# Side-chain requirements at a nanobody interface with Rpo4

The site on Rpo4, a subunit of archaeal DNA-directed RNA polymerase, poses a mixed chemical problem. An N-terminal loop with exposed backbone leads into a helical surface where aliphatic side chains lie among acidic and basic ones, and a binder must accommodate all of these at close range. Every structure and outcome described here comes from computational prediction, not from an assay.

Target sequence: MAKYLTLAEVKDILREENEKRDLNSLQKSALAHAEEFAKLSAEDSRKLVEELMQLDFVDERHAVKIADILPIHPDQVRVLYTKEKIVLPPEDIKKILDIVAKYI

Starting nanobody: EVQLVESGGGLVQAGDSLRLSCTASGRTSSIYRMAWFRQAPGKEREFVSVIILVLDITDYADSVRGRFSISADSAKNTVYLQMNSLKPEDTAVYYCAVVGLGKATPSTLEEKVTHWGQGTQVTVSS

Computed backbone of the complex, before any changes:
Amino acid sequence: MAKYLTLAEVKDILREENEKRDLNSLQKSALAHAEEFAKLSAEDSRKLVEELMQLDFVDERHAVKIADILPIHPDQVRVLYTKEKIVLPPEDIKKILDIVAKYI
Amino acid sequence: EVQLVESGGGLVQAGDSLRLSCTASGRTSSIYRMAWFRQAPGKEREFVSVIILVLDITDYADSVRGRFSISADSAKNTVYLQMNSLKPEDTAVYYCAVVGLGKATPSTLEEKVTHWGQGTQVTVSS
């Protein structure tokens, strides 16, 4: 089962919930952020997450971050791993960028 | 491929409780919305409950609201339906379902189902 949602998925889900009932303040903030920054459709964002996770060094948490940001430069990938103190080899960064490029 | 296996059905008395389980296997990482439906003899299948897993947003058919509770254990890939204060009219085959992406209301949710379980029989005698 999914443990993380992309911004595109959060956007669609919270818009639908807001049609049924008023969102609380945390949900309103999350929807506002997702509306500003989501780039792909929810369907395409989940497909990208699944494709990234075929790489054995990419977990769901990082796959979701990558799908939200859509990096085009190695530095954008490196930043996502800095807080985990992980240094990806250039070849692994290229694998990520090649997959992401399919969705831009 | 996603596979769903329901369990926990059986014969109980009116007023009893029962907990159904639905365990998902296969490609489960894209499953974020799951539901329970039921079909009584001679009737159309109807919505019972839905959960959006990560956000823990739940909804219920009016006929079960306050008596039934949906929950999930993501570590076990399992969704539960706790059924309290059971009535003879709750007698049905209960189906677990994966609900795909897209806007849906309780009345249109079935149109978005991508995978069905085999069903488990619940019989409530008076």
């Amino acid at each position: 089962m999914a443990k993380y949602l992309t911004l595109a998925e959060v956007k669609d889900i919270l818009r639908e919930e807001n049609e049924k009932r008023d969102l609380n303040s945390l949900q309103k903030s999350a929807l506002a952020h997702a509306e500003e920054f989501a780039k792909l459709s929810a369907e395409d964002s989940r497909k990208l997450v699944e494709e990234l996770m075929q790489l054995d060094f990419v977990d769901e948490r990082h796959a979701v971050k990558i799908a939200d940001i859509l990096p085009i430069h190695p530095d954008q990938v490196r930043v996502l791993y800095t807080k985990e103190k992980i240094v990806l080899p250039p070849e692994d960064i290229k694998k990520i960028l090649d997959i992401v490029a399919k969705y831009i | 491929e996603v596979q769903l296996v329901e369990s926990g059905g059986g014969l109980v008395q009116a007023g009893d409780s029962l907990r159904l389980s639905c365990t998902a296997s296969g490609r489960t990482s894209s499953i974020y919305r799951m539901a329970w439906f039921r079909q009584a003899p001679g009737k159309e299948r109807e919505f019972v409950s839905v959960i959006i897993l990560v956000l823990d947003i739940t909804d219920y058919a009016d006929s079960v609201r306050g008596r039934f509770s949906i929950s999930a254990d993501s570590a076990k890939n399992t969704v539960y339906l706790q059924m309290n204060s059971l009535k003879p009219e709750d007698t049905a085959v209960y189906y677990c379902a994966v609900v795909g992406l897209g806007k849906a209301t309780p009345s249109t949710l079935e149109e978005k189902v991508t995978h069905w379980g085999q069903g488990t029989q619940v019989t409530v005698s008076s």

Numbering runs sequentially along each chain and follows no antibody scheme. Each candidate is made from and compared with the template, the best design so far. All mutations are in the binder.

## CDR1 and CDR2 at the target's N-terminal region

If Ser29 to Thr in CDR1 and Leu55 to Asp in CDR2 are introduced, the predicted result is a large impairment of binding. In the template, Ser29 only grazes the target's Met1, Ala2 and Arg46, while Leu55 rests against its Leu5 and Ile13. The candidate cannot be placed reliably on the target. A carboxylate on a hydrophobic patch is a plausible cause, although the two mutations are not separated.

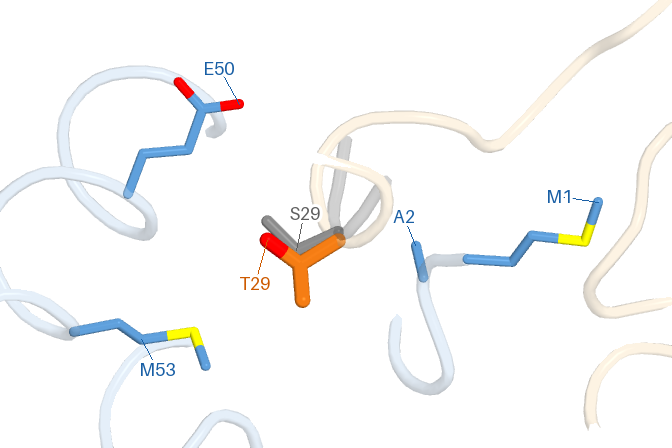
Ser29 to Thr near target Met1, Ala2, Glu50 and Met53, with the old side chain gray, the new one orange and target residues blue. These views use one predicted model apiece and draw its polar contacts as dashes; the discussion ignores those that don't recur across predictions.

The variant with Thr28 to Lys and Leu55 to Phe shows poorer predicted binding. Thr28 of CDR1 originally hydrogen-bonds to the backbone of target Met1, and the candidate has no dependable bound structure for comparison. Lysine may disturb that bonding, or the phenyl ring may fit poorly in the space leucine occupies.

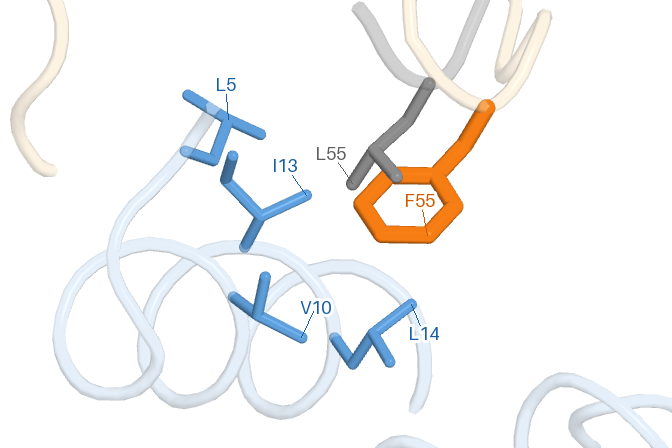
Leu55 to Phe beside target Leu5, Val10, Ile13 and Leu14.

For Leu53 to Tyr in CDR2 with Gly102 to Lys in CDR3, the computation gives tighter binding. Tyr53 keeps leucine's contact with target Met1 and adds a hydrogen bond to the backbone of target Ala2, as a ring bearing a hydroxyl is equipped to do. Position 102 has no consistent contact before or after, which points toward Tyr53 without isolating it. Elsewhere, binder Tyr32 reaches target Ile13 and binder Lys112 pairs with target Glu16, while contacts with the target's Lys3 and Glu19 are lost. Both mutations enter the template.

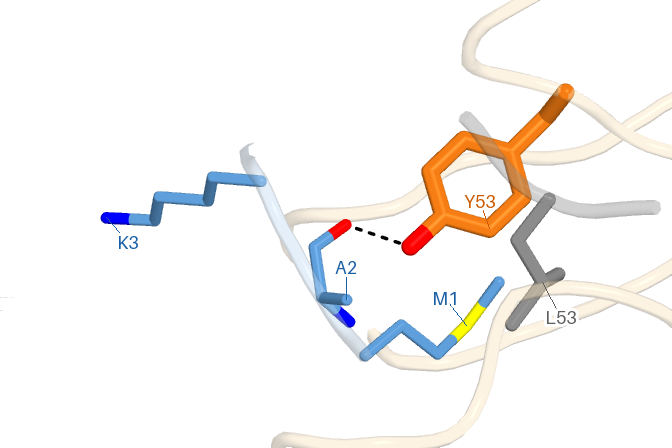
Leu53 to Tyr beside target Met1, Ala2 and Lys3.

## CDR2 and CDR3 along the target's first helix

Engineered into the template, Ile52 to Leu and Leu101 to Tyr greatly loosen modelled binding. Ile52 of CDR2 lies in light contact with target Ile13, and Leu101 of CDR3 skims the target's Glu9, Ile13 and Ala42. No trustworthy complex emerges for the candidate, and such marginal contacts do not explain so large a loss.

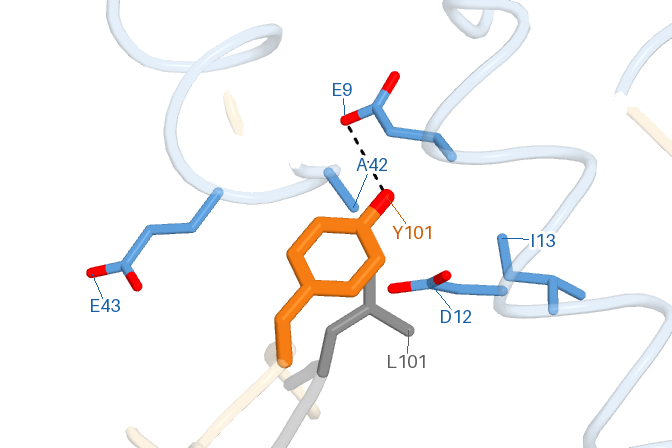
Leu101 to Tyr among target Glu9, Asp12, Ile13, Ala42 and Glu43.

Carrying Tyr53 to Trp and Leu55 to Lys, the nanobody is expected to be a much weaker binder than the template. Its position on the target becomes uncertain. Tryptophan lacks the hydroxyl that presumably bonds to target Ala2, and lysine brings a charge to where Leu55 meets the target's Leu5, Ile13 and Leu14. Either could be responsible.

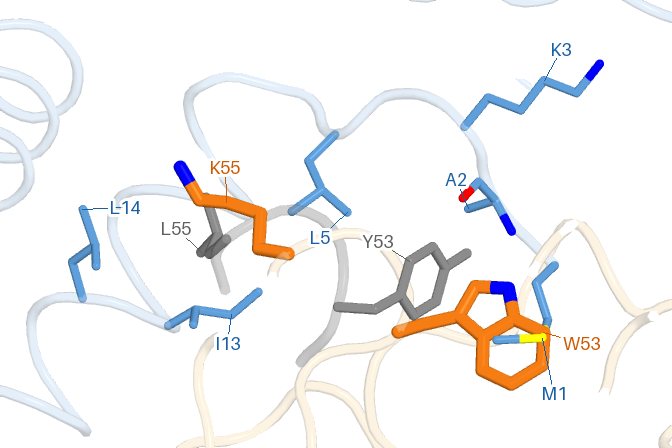
Tyr53 to Trp and Leu55 to Lys, laid onto the template's pose, with target Met1, Ala2, Lys3, Leu5, Ile13 and Leu14.

If Leu55 to Ile is introduced alone, the predicted verdict is impaired binding. Leucine touches the target's Leu5, Ile13 and Leu14, whereas isoleucine retains only Ile13, and a new contact between binder Tyr53 and target Ala2 does not compensate. Because the residues are isomers, the position appears to select for shape as well as hydrophobicity.

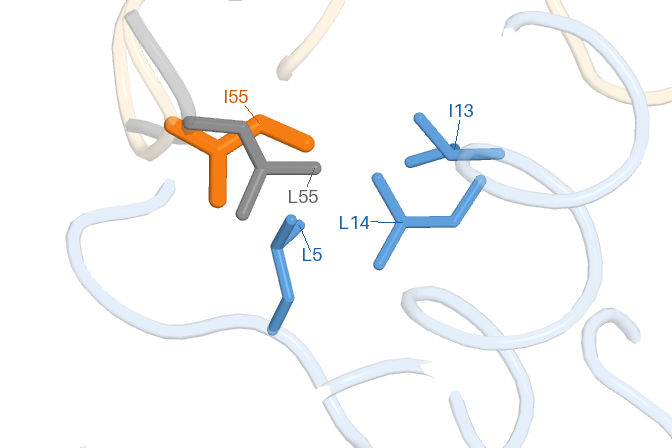
Leu55 to Ile beside target Leu5, Ile13 and Leu14.

The Asp59 to Trp variant shows poorer computed binding. Asp59 of CDR2 forms a salt bridge with target Arg21, and tryptophan lies against the same arginine without offering a countercharge. The ion pair seems to be worth more here than a broad aromatic surface.

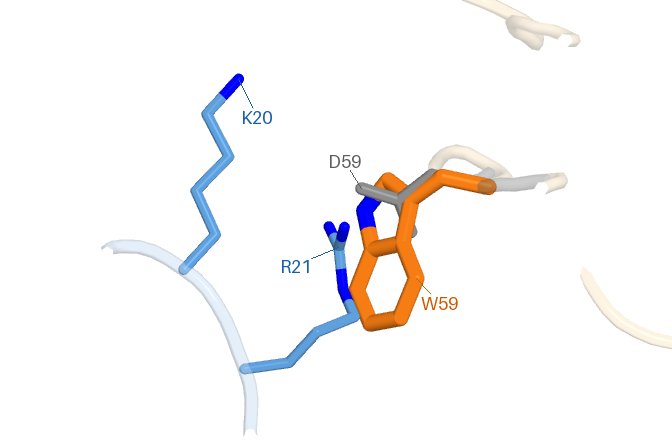
Asp59 to Trp beside target Lys20 and Arg21.

Computed for Ile52 to Val with Leu109 to Tyr, binding is tighter. Valine, though smaller, settles against target Ile13, which isoleucine only brushes. In CDR3, Leu109 has no regular partner, but Tyr109 lies along target Lys20, whose methylene chain suits an aromatic face. The contributions cannot be separated, and both mutations are carried forward.

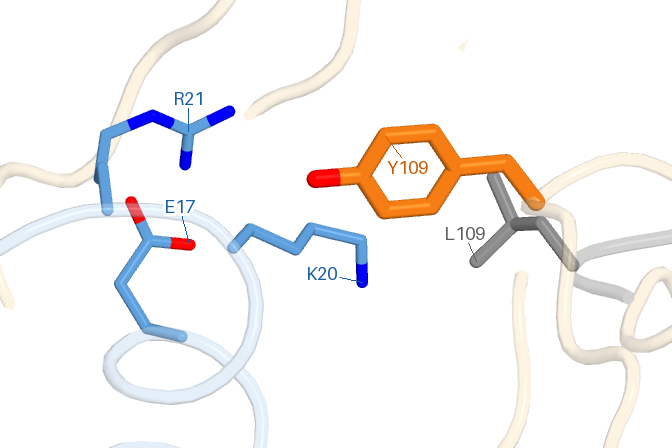
Leu109 to Tyr near target Glu17, Lys20 and Arg21.

## Contacts across the N-terminal loop and helices

Built into the template, Ser29 to Gly and Leu101 to Phe loosen predicted binding. Gly29 gives up serine's faint contacts with target Arg46 and Glu50. Phe101 keeps leucine's contacts with target Asp12 and Ile13 and adds Glu9 and Ala42. Other CDR3 contacts change too: Lys103 and Ala104 engage the target's Glu19 and Glu16, while Tyr109 and Lys112 lose their respective hold on its Lys20 and Glu16. Broader contact at one position thus need not improve the whole interface.

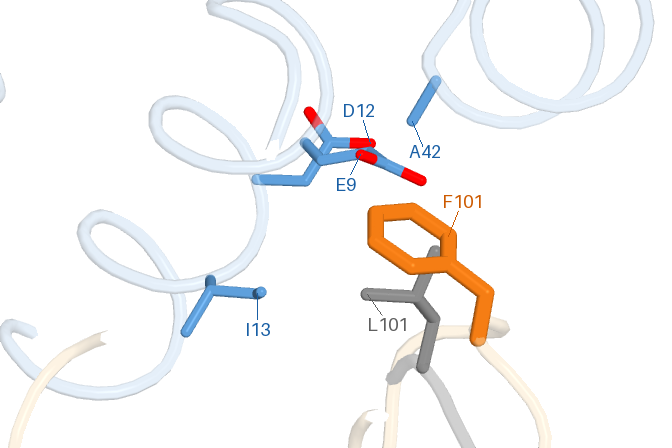
Leu101 to Phe among target Glu9, Asp12, Ile13 and Ala42.

With Thr28 to Met and Met34 to Tyr in CDR1, the nanobody is predicted to bind more weakly than the template. Both new side chains touch target Met1, and the backbone hydrogen bond from position 28 moves from Met1 to Ala2. Binder Ser29 and Tyr32 gain contacts, but Ile31 leaves target Met1, and the Tyr109 packing and Lys112 salt bridge are lost. Crowding around Met1 is one possible reading.

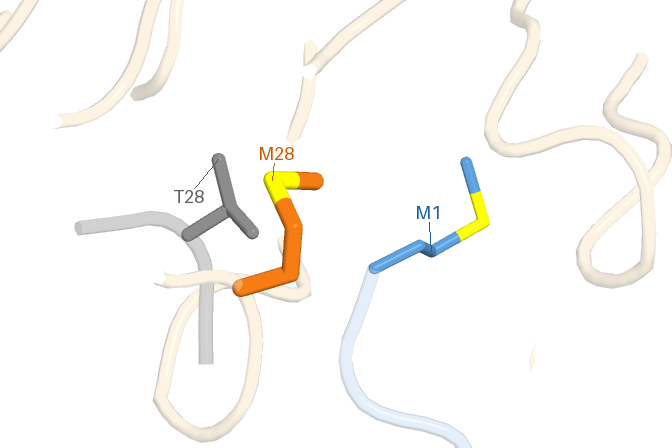
Thr28 to Met beside target Met1.

If Arg33 to Gly in CDR1 and Val54 to Ala in CDR2 are introduced, the expected result is a severe impairment. Glycine removes the salt bridge to target Glu16, whereas alanine still reaches target Leu5 as valine does. Binder Tyr32 exchanges the target's Ile13 for its Glu9 and Arg46, and Tyr109 no longer lies along target Lys20. The missing ion pair is the likelier cause, though it is not tested alone here.

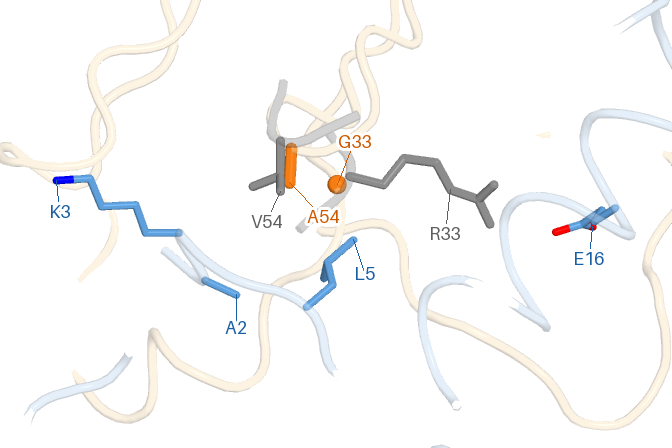
Arg33 to Gly and Val54 to Ala with target Ala2, Lys3, Leu5 and Glu16.

The variant combining Val52 to Ile and Ile57 to Tyr shows far poorer modelled binding. In the template these CDR2 residues contact target Ile13 and Glu17, respectively, but the candidate has no credible placement. Earlier templates tolerate Ile52, so suspicion falls mainly on the bulk of Tyr57.

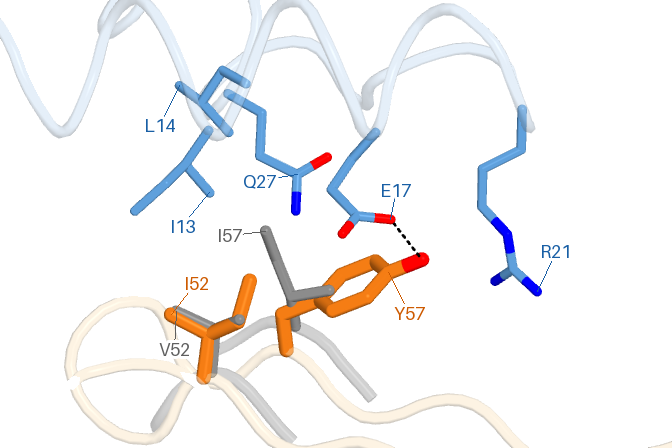
Val52 to Ile and Ile57 to Tyr with target Ile13, Leu14, Glu17, Arg21 and Gln27.

## CDR1 and the surrounding helices

For Tyr32 to Ile, the computation gives much tighter binding. Tyrosine contacts the target's Leu5 and Ile13, while isoleucine sits against its Leu5 and Glu9. The backbone of binder Ser29 gains a hydrogen bond to target Arg46, although Tyr109 loses its packing against target Lys20. A compact aliphatic residue may let CDR1 seat more closely while still covering Leu5. The mutation joins the template.

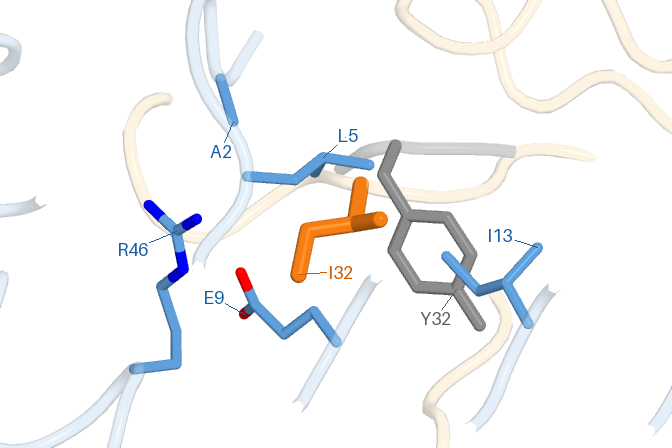
Tyr32 to Ile among target Ala2, Leu5, Glu9, Ile13 and Arg46.

Engineered into this template, Ser29 to Ile roughly preserves predicted binding. The backbone bond to target Arg46 and the contact with target Met53 persist, and isoleucine also reaches the target's Glu50 and Glu60. Hydrocarbon laid against acidic residues probably earns little, and the template keeps serine.

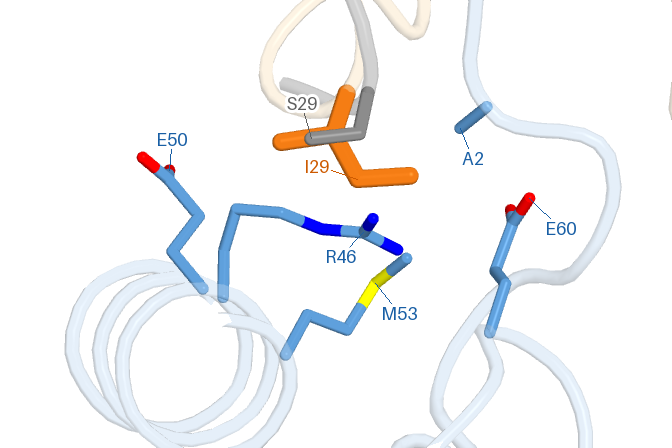
Ser29 to Ile near target Ala2, Arg46, Glu50, Met53 and Glu60.

Carrying Arg27 to Lys and Ile32 to Val, the nanobody is expected to bind about as well as the template. Lys27 loses arginine's salt bridge with target Glu50, and Val32 keeps target Leu5 but not Glu9. Binder Ser30 now touches Glu50 and Asp59 pairs with target Lys20, while binder Arg65 approaches the like-charged target Arg21. These changes may be minor or may cancel, and neither mutation is retained.

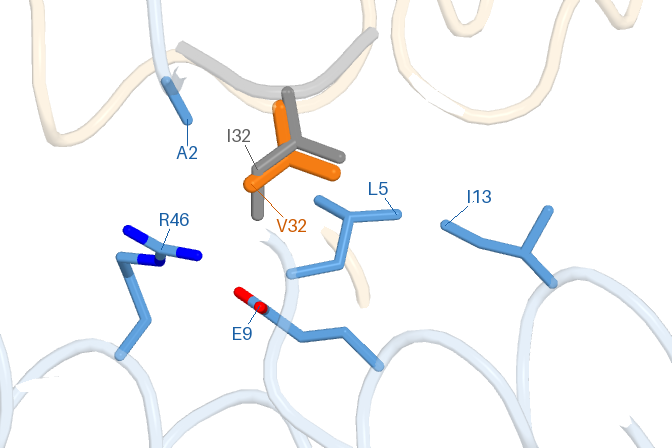
Ile32 to Val among target Ala2, Leu5, Glu9, Ile13 and Arg46.

If Arg33 to Tyr is introduced, the computed verdict is a large impairment. The salt bridge to target Glu16 gives way to a contact with target Ile13, and the nanobody shifts on the site. Binder Lys112 also loses Glu16, and Met34 parts from target Met1. Together with the glycine candidate, this suggests that a positive charge at position 33 helps fix the binding orientation.

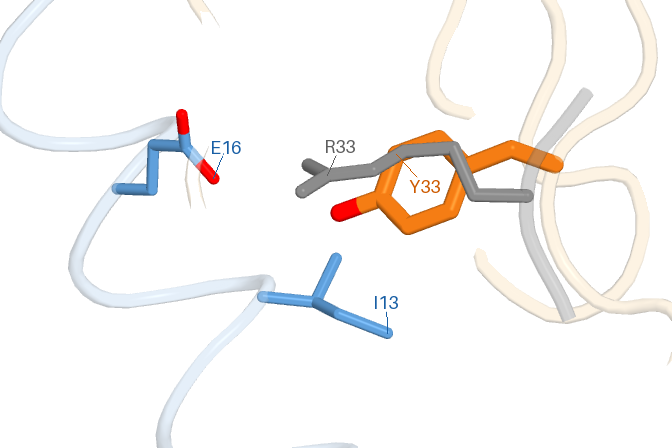
Arg33 to Tyr beside target Ile13 and Glu16.

The Ile32 to Asp variant shows much poorer predicted binding. Aspartate still touches target Leu5 and forms a salt bridge with target Arg46, but it sits close to the negative charge of target Glu9. That repulsion, along with the cost of stripping water from a carboxylate beside a leucine, probably outweighs the new ion pair.

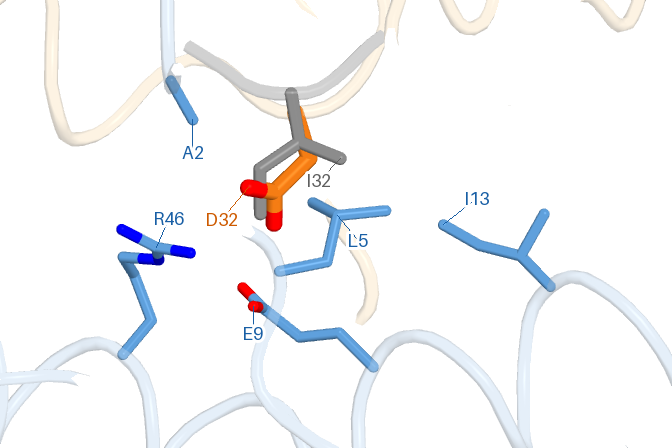
Ile32 to Asp among target Ala2, Leu5, Glu9, Ile13 and Arg46.

## The interface as a whole

The best design combines Tyr32 to Ile, Ile52 to Val, Leu53 to Tyr, Gly102 to Lys and Leu109 to Tyr. Its interface is modelled with confidence, and it is predicted to bind far better than the starting nanobody.

Final sequence: EVQLVESGGGLVQAGDSLRLSCTASGRTSSIIRMAWFRQAPGKEREFVSVIVYVLDITDYADSVRGRFSISADSAKNTVYLQMNSLKPEDTAVYYCAVVGLKKATPSTYEEKVTHWGQGTQVTVSS

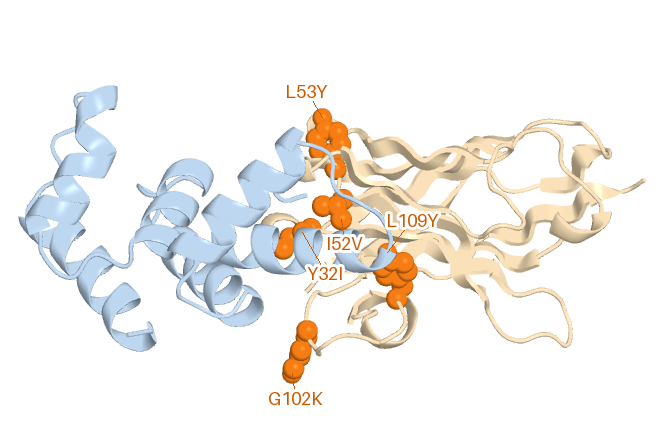
The final complex, with the target pale blue, the binder pale orange and side chains that differ from the start shown as orange spheres.

The predictions favor a closely fitted aliphatic center over the target's Leu5, Ile13 and Leu14. Binder position 32 does best with a compact nonpolar residue, isoleucine or apparently valine, and position 55 prefers leucine even to its isomer. Val52, Val54, Ile57 and Leu101 complete this surface. Target Met1 is held by binder Ile31, Met34 and framework Val79, while Thr28, Ile31 and Asn77 hydrogen-bond to the target's N-terminal backbone.

Around that center, the predictions favor complementary charge, above all binder Arg33, joined by Lys112, at target Glu16, and binder Asp59 at target Arg21. Val52, Tyr53, Lys102 and Tyr109 are supported only as members of paired mutations. In the final model Tyr109 hydrogen-bonds to target Lys20, while Tyr53 and Lys102 are not among the persistent contacts. Positions 27 and 29 appear more tolerant of substitution.

The predictions disfavor an acid at position 32 and the loss of either Arg33 or Asp59. On the less certain evidence of paired mutations, they also disfavor charge at position 55 and aromatic bulk at 34, 55, 57 or 101.